# Substitutions in a nanobody designed against 5-carboxymethyl-2-hydroxymuconate Delta-isomerase

Target sequence: MPHLVILYTGQLDAETNMKVLCRDLADAMLTVVDEAGKQVFPTGGTRVLAYPAPHYAVADGGTAGRKAAQFDNNPHGGSEDYAFVYLNVRMGKGRSDATQKRAGDTLVEVTQKHFADLFAKRHIGITLQIDVGPEVFDNKHSNIHPLFASL

Starting nanobody (VHH): QVQLVESGGGSVQAGGSLRLSCAASGNTSKILVFGWFRQAPGKEREGVAALLTINGGTYYADSVKGRFTVSLDNAKNTVYLQMNSLKPEDTALYYCAAGRSLRGLRVLSPETYSYWGQGTQVTVSA

Structure prediction before any mutation:
Amino acid sequence: MPHLVILYTGQLDAETNMKVLCRDLADAMLTVVDEAGKQVFPTGGTRVLAYPAPHYAVADGGTAGRKAAQFDNNPHGGSEDYAFVYLNVRMGKGRSDATQKRAGDTLVEVTQKHFADLFAKRHIGITLQIDVGPEVFDNKHSNIHPLFASL
Amino acid sequence: QVQLVESGGGSVQAGGSLRLSCAASGNTSKILVFGWFRQAPGKEREGVAALLTINGGTYYADSVKGRFTVSLDNAKNTVYLQMNSLKPEDTALYYCAAGRSLRGLRVLSPETYSYWGQGTQVTVSA
Repeated sequence: MPHLVILYTGQLDAETNMKVLCRDLADAMLTVVDEAGKQVFPTGGTRVLAYPAPHYAVADGGTAGRKAAQFDNNPHGGSEDYAFVYLNVRMGKGRSDATQKRAGDTLVEVTQKHFADLFAKRHIGITLQIDVGPEVFDNKHSNIHPLFASL
Repeated sequence: QVQLVESGGGSVQAGGSLRLSCAASGNTSKILVFGWFRQAPGKEREGVAALLTINGGTYYADSVKGRFTVSLDNAKNTVYLQMNSLKPEDTALYYCAAGRSLRGLRVLSPETYSYWGQGTQVTVSA
């Protein structure tokens, strides 16, 4: 049920470790609790999948960033292009606004800490969104969930 | 590079209280978790408490639950361990630790942590 998808510009595979980000995001999802202290993202259903785009275009392709670097000796100006990371979380309905915000803030903190060094060295955009809504159809066939039945 | 400096250790009688402090300095922007560990003579280092920087979540060893509280002052970059209802069994060298990964939420495991303080002694008399 809980599903975090990451779409990102593929050059980032040479610049950061996306496997580490996926693990840390999955762990962070497991730390999110509601007002009653109950886990929001069930352990057996928590997964983070990251997908590199081999082909991409971001904004003007780097022109403004290169121009800005000419004026400030800006470390960001060593980049020929921009990078972009889109994170999307699917959450079931019925959670309070406060619980939804806590989930988003937790995952934003992990993501921003992961990219902090890179953000200082290159132009990169990071967007995290939570989508809320019921499924029209939902079938699970999993031998993972029973490992966490006592949660 | 992260440096951790503990303080606040000392001697106290059973039933007393102490507050340990851990000042963090250096490049702390990537720290995801702080932990407190202890090592008594002849024993292995054990996890006591942990605090997640990302949302303030806390974790405790069963032996200290309800008696110890971990907290963080972000403005001072300082982690605290409030220790109440102290017992002679709590006598140990206490270490502050910081980690850049959650390592499957094994936050009471020393393997999760990359940076360590030098420790502060806590002695609890019967």

The site is a helical surface of the isomerase. One stretch of the target presents the acidic D24 and D27 alongside A28, L30 and T31, and another presents T106, E109, V110, K113 and D117. The nanobody's CDR3 lies along the first stretch, CDR1 reaches mainly toward the second, and CDR2 bridges the two. Residues are numbered sequentially along each chain, not by an antibody scheme.

All structures and outcomes here are computed, and none has been tested by experiment. Each mutant is made from, and compared with, the best design so far, called the template.

## S29→F, I54→V and N55→S

Predicted affinity is much lower with S29→F in CDR1 and I54→V and N55→S in CDR2. In the template, S29 makes a backbone hydrogen bond to target K113, I54 rests against target A28, T106, E109 and V110, and N55 hydrogen-bonds to target T31 and T106. The mutant has no reliably modelled position on the target. Shortening two neighboring contact residues may loosen CDR2, but the three effects cannot be separated.

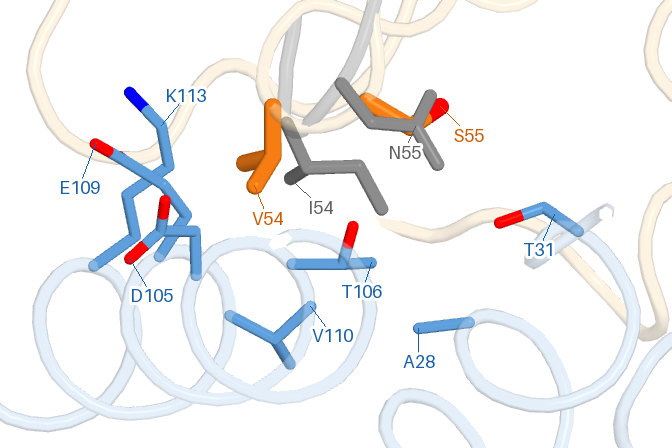
I54→V and N55→S overlaid on the template's pose near target A28, T31, T106 and V110, with old side chains gray, new ones orange and target residues blue. The close-ups each come from a single predicted structure, whose polar contacts are dashed; the text counts only contacts that most of the models share.

## N55→S

On its own, N55→S is predicted to be very harmful. The asparagine lies against target T106 and hydrogen-bonds to both it and target T31, whereas the serine mutant yields no dependable complex. Serine is also polar, but it is probably too short to span the two threonines. This substitution could by itself account for the previous result.

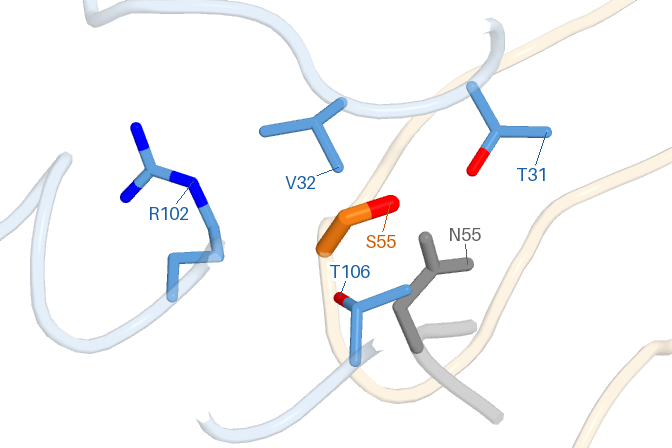
N55→S with target T31 and T106.

## L105→Y

Replacing L105 of CDR3 with tyrosine sharply lowers predicted affinity. The leucine fits against target D27, L30 and T31, and with tyrosine the placement of the nanobody becomes uncertain. A long, rigid ring tipped with a hydroxyl may be a poor match for a patch that accommodates a compact aliphatic group.

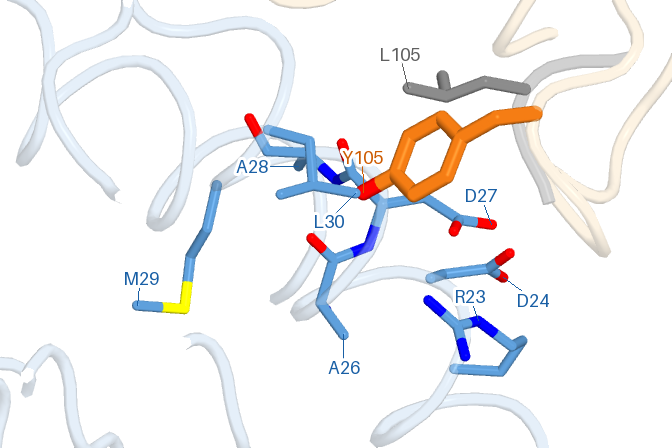
L105→Y overlaid on the template's pose near target D27, A28 and L30.

## L32→T and T53→V

The pair L32→T in CDR1 and T53→V in CDR2 is predicted to do substantial harm. L32 contacts target D24 and K113, one from each stretch of the site, while T53 only grazes K113. No trustworthy pose emerges for the mutant. Losing leucine's reach and nonpolar surface is a plausible cause, although removing the hydroxyl at position 53 may also matter.

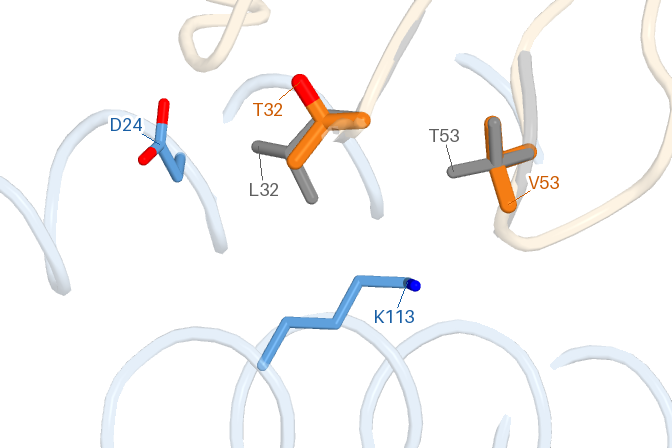
L32→T and T53→V overlaid on the template's pose beside target D24 and K113.

## S29→F, K30→Y and Y59→S

Combining S29→F and K30→Y in CDR1 with Y59→S in CDR2 gives a far lower predicted affinity. The template has a backbone hydrogen bond from S29 to target K113, a salt bridge from K30 to target D117, and a faint contact between Y59 and target T31. The mutant cannot be placed with confidence. Tyrosine cannot form the salt bridge, and two adjacent rings may crowd CDR1, but no single cause is established.

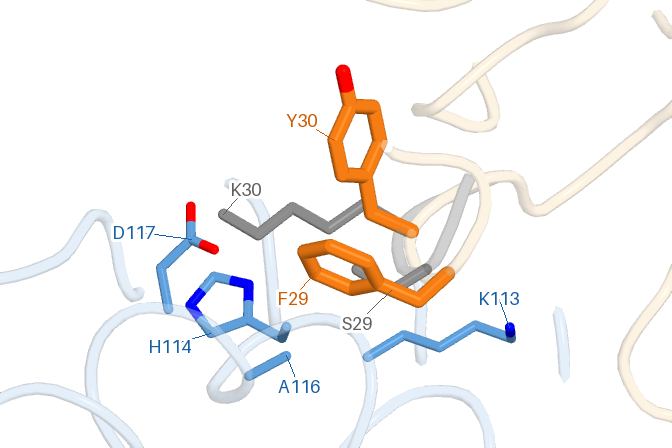
K30→Y and S29→F overlaid on the template's pose near target K113, H114 and D117.

## I54→L

I54→L is predicted to be highly harmful. Isoleucine nestles among target A28, T106, E109 and V110, and the leucine mutant has no well-defined binding mode. The two side chains are isomers of similar hydrophobicity, but isoleucine branches one carbon closer to the backbone. Shape therefore seems to matter here as well as nonpolar character.

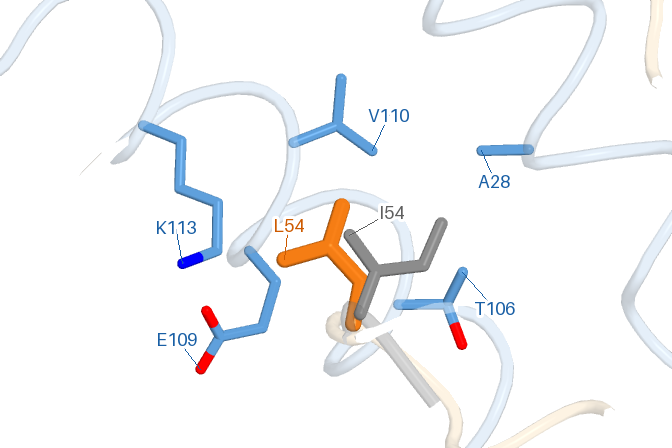
I54→L overlaid on the template's pose among target A28, T106, E109, V110 and K113.

## T53→K, Y59→L and S101→R

Predicted affinity falls steeply when T53→K and Y59→L in CDR2 accompany S101→R in CDR3. T53 and Y59 only brush target K113 and T31, respectively, while S101 hydrogen-bonds to target D24. Arginine might seem a natural partner for that aspartate, yet the mutant gives no credible pose. Its bulk, or repulsion between the new K53 and target K113, could contribute, as could the change at position 59.

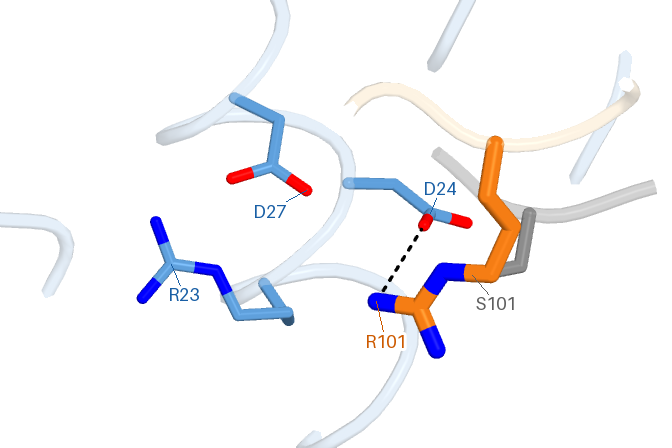
S101→R with target R23, D24 and D27.

## L52→I and Y59→L

Two CDR2 substitutions, L52→I and Y59→L, are together predicted to be very harmful. L52 leans on target T31, which Y59 scarcely reaches, and the mutant's position is unresolved. Altered branching at 52 or loss of the ring at 59 could disturb the loop. The starting design remains the template.

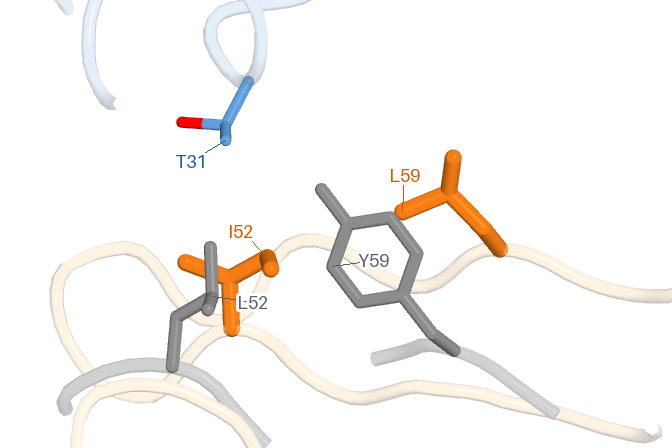
L52→I and Y59→L beside target T31.

## I31→Y and Y59→F

Predicted affinity is higher with I31→Y in CDR1 and Y59→F in CDR2. Both before and after, binder position 31 has only marginal contact with target K113, and position 59 with target T31. These contacts do not explain the gain, and neither substitution can be credited alone. Both are carried into the new template.

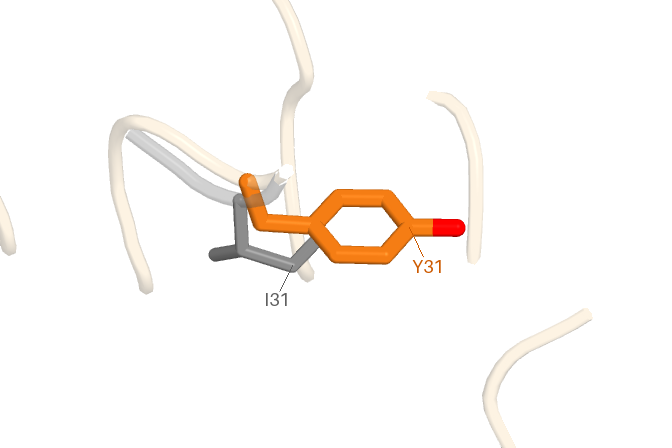
I31→Y, with no target residue close enough to be drawn.

## K30→Q

K30→Q in CDR1 is predicted to be harmless, with no clear gain. Lysine lies against target D117 and forms a salt bridge with it, and glutamine replaces these contacts with a hydrogen bond to the same residue. A neutral donor with enough reach appears to serve about as well as a positive charge. The template keeps K30.

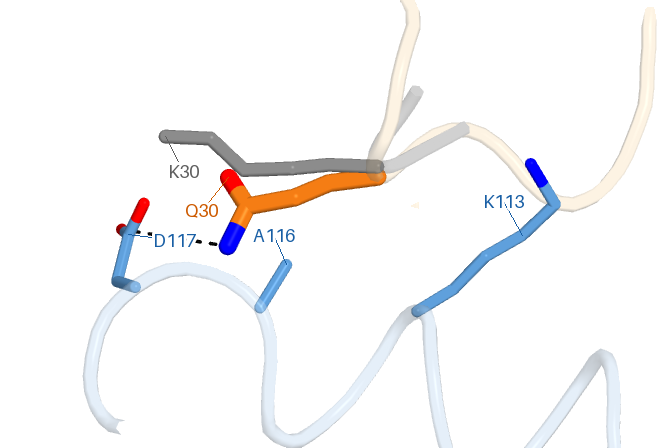
K30→Q with target K113, A116 and D117.

## L32→H and L102→R

With L32→H in CDR1 and L102→R in CDR3, predicted affinity is far lower. L32 sits against target D24 and K113, while L102 lies on target D27 and makes a backbone hydrogen bond to D24. The mutant has no reliable pose. Although these partners are charged, their side chains also contain nonpolar carbons, and covering those with leucine may be worth more than adding polar groups.

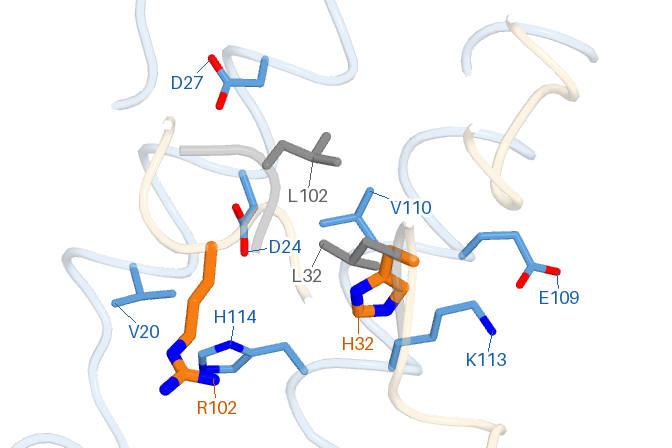
L102→R and L32→H overlaid on the template's pose near target D24, D27 and K113.

## T53→D, R100→Q and L105→F

The combination of T53→D in CDR2 with R100→Q and L105→F in CDR3 is predicted to be severely harmful. T53 and R100 make only glancing contact with target K113 and D24, respectively. L105 covers target D27, L30 and T31 and, in this template, makes a backbone hydrogen bond to D27. No convincing complex is obtained. The earlier tyrosine result makes the ring at 105 a suspect, though it is not tested alone here.

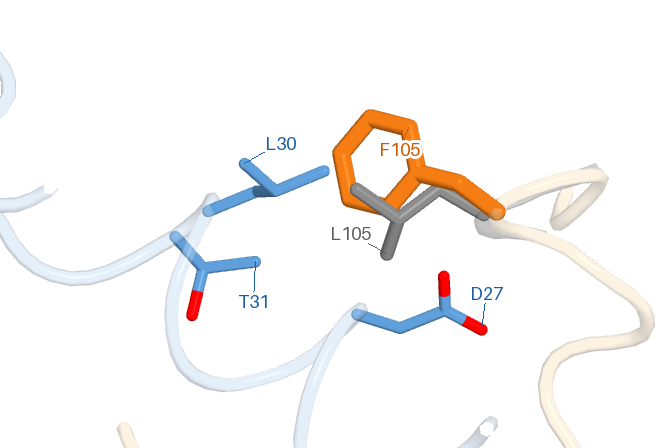
L105→F overlaid on the template's pose beside target D27, L30 and T31.

## S101→Q

S101→Q in CDR3 raises predicted affinity. Serine's hydrogen bond to target D24 gives way to contact between the longer glutamine and target V20. Elsewhere, binder N55 regains a hydrogen bond to target T106, present in the starting design but absent from the current template. The added reach may cover more of the helix and help CDR2 settle. This mutant becomes the template.

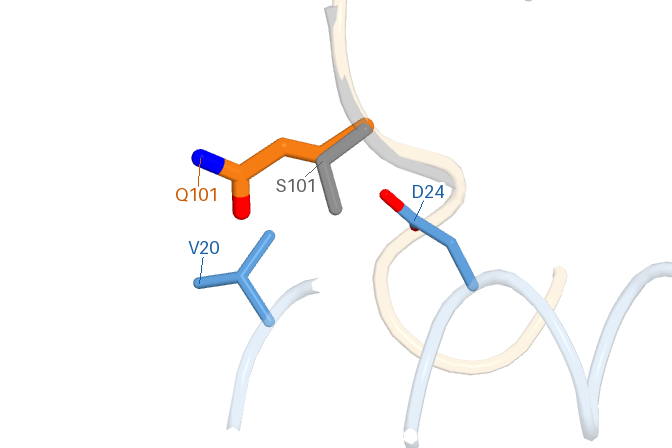
S101→Q with target V20 and D24.

## L105→K

A large drop in predicted affinity follows L105→K in CDR3. Leucine offers a backbone hydrogen bond to target D27 and contact with D27, L30 and T31, but the lysine mutant cannot be positioned reliably, despite the nearby aspartate. Taken with the aromatic mutants, this suggests that the patch prefers a compact, branched, nonpolar side chain.

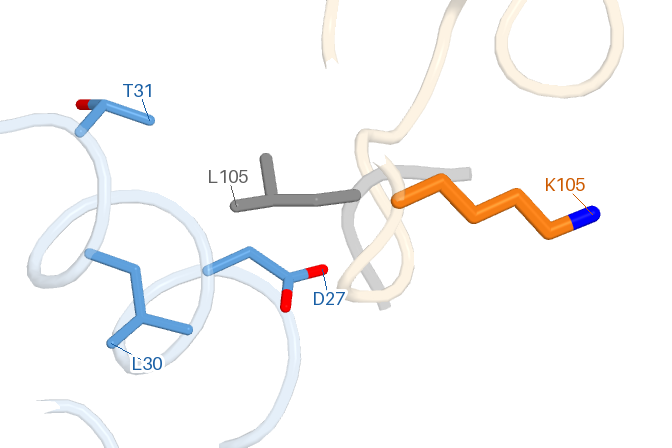
L105→K with target D27, L30 and T31.

## F34→M

Predicted affinity is essentially unchanged by F34→M in CDR1. Neither side chain makes a persistent contact with the target, so exchanging one hydrophobic residue for another presumably leaves the interface undisturbed. F34 stays in the template.

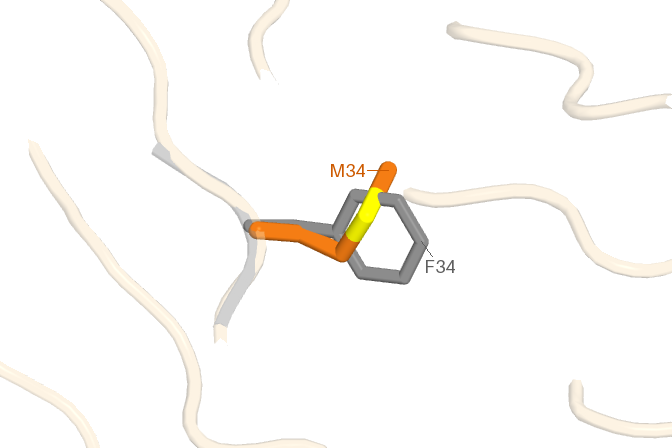
F34→M, with no target residue near enough to be shown.

## K30→E, N55→Q and G104→V

K30→E in CDR1, N55→Q in CDR2 and G104→V in CDR3 are jointly predicted to cause great harm. In the template, K30 pairs with target D117, N55 hydrogen-bonds to target T31 and T106, and the G104 backbone hydrogen-bonds to target D27. The mutant's pose is uncertain. Glutamate could repel D117, glutamine could overshoot the threonines, and valine could strain the loop, but their shares are unknown.

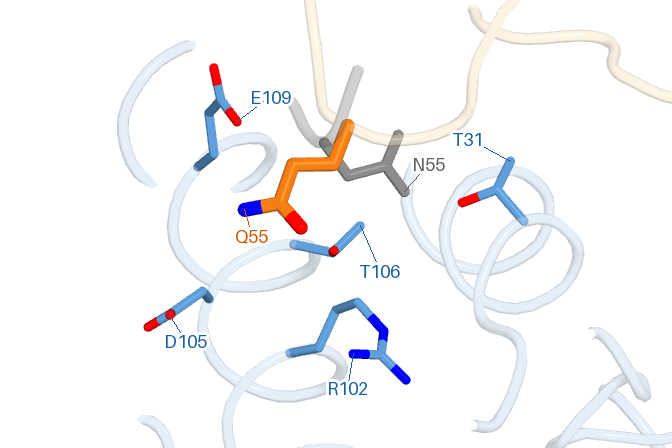
N55→Q with target T31, T106 and E109.

## S29→Q, R103→K and L105→F

Predicted affinity is much lower for the mutant carrying S29→Q in CDR1 with R103→K and L105→F in CDR3. The S29 backbone bonds to target K113, R103 skims target D24 and D27, and L105 engages target D27, L30 and T31. The mutant has no dependable placement. The result again fits a preference for leucine at 105, without excluding effects from the other two substitutions.

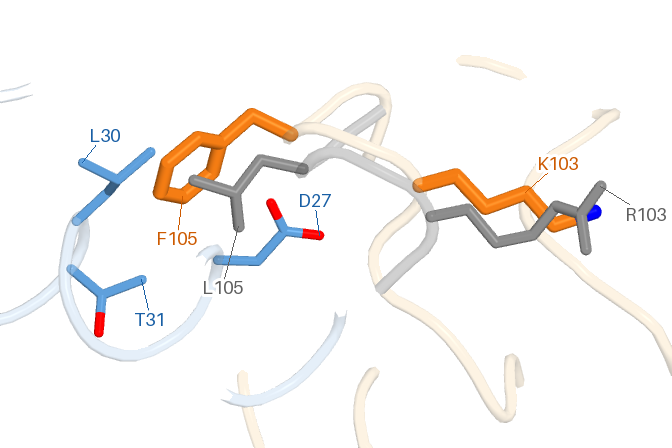
L105→F and R103→K near target D27, L30 and T31.

## Y31→I, R100→E and G104→N

Reverting Y31→I in CDR1 while making R100→E and G104→N in CDR3 is predicted to be helpful. Binder positions 31 and 100 remain at the fringe, near target K113 and D24, respectively. N104 keeps glycine's backbone hydrogen bond to target D27 and adds contact with target R23, while binder S29 loses its backbone hydrogen bond to K113.

Asparagine can adopt some of the unusual backbone angles open to glycine, so it may add surface without distorting the loop. It is not tested alone, however, and cannot take sole credit. All three substitutions are kept.

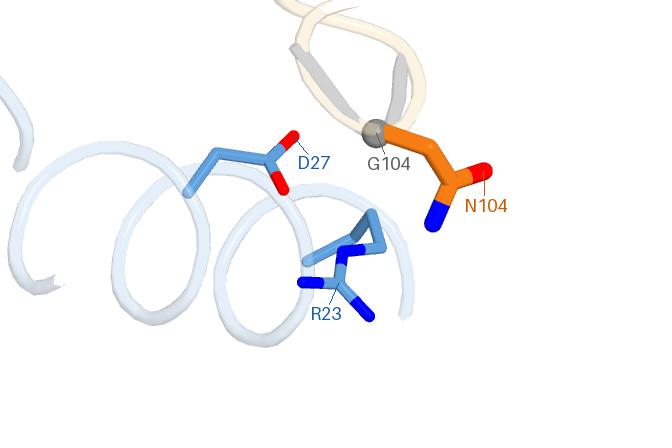
G104→N with target R23 and D27.

## The resulting nanobody

The best design overall differs from the start by Y59→F, R100→E, S101→Q and G104→N. Its predicted affinity is much higher than the starting design's, and its interface is modelled with confidence.

Final sequence: QVQLVESGGGSVQAGGSLRLSCAASGNTSKILVFGWFRQAPGKEREGVAALLTINGGTFYADSVKGRFTVSLDNAKNTVYLQMNSLKPEDTALYYCAAGEQLRNLRVLSPETYSYWGQGTQVTVSA

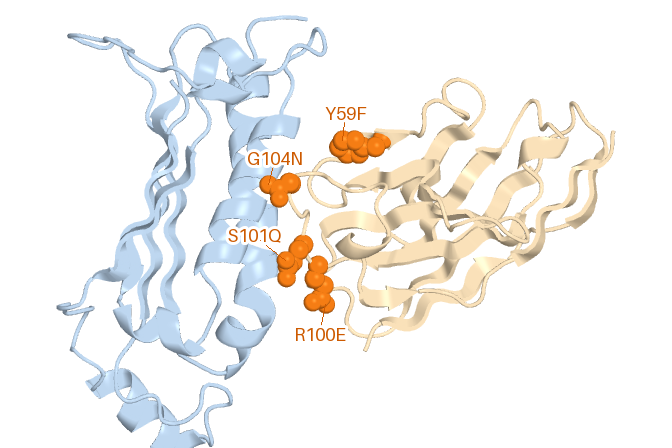
The whole final complex, with the target pale blue, the nanobody pale orange and side chains that differ from the start as orange spheres.

## What the target wants from a binder

The predictions favor a closely fitted, largely aliphatic core. Binder I54 lies among target A28, T106, E109, V110 and K113, and binder L105 covers target D27, L30 and T31. Next to I54, N55 supplies an amide of apparently suitable length for target T31 and T106. Single substitutions support all three choices. Leucines at binder positions 32, 52 and 102 also seem worth keeping, although they are replaced only in combinations.

Along CDR3, the favored design makes backbone hydrogen bonds from L102 to target D24 and from N104 and L105 to target D27. Neutral amide side chains extend the interface, with Q101 reaching target V20 and, with less certain benefit, N104 reaching target R23. At binder position 30, either lysine or glutamine suits target D117.

The predictions argue against serine at binder position 55, leucine at 54, and aromatic or lysine side chains at 105. They also give no support to adding positive charge simply because the target's aspartates are nearby. Improvement is more likely at the edges of the interface, with the shape of the core preserved.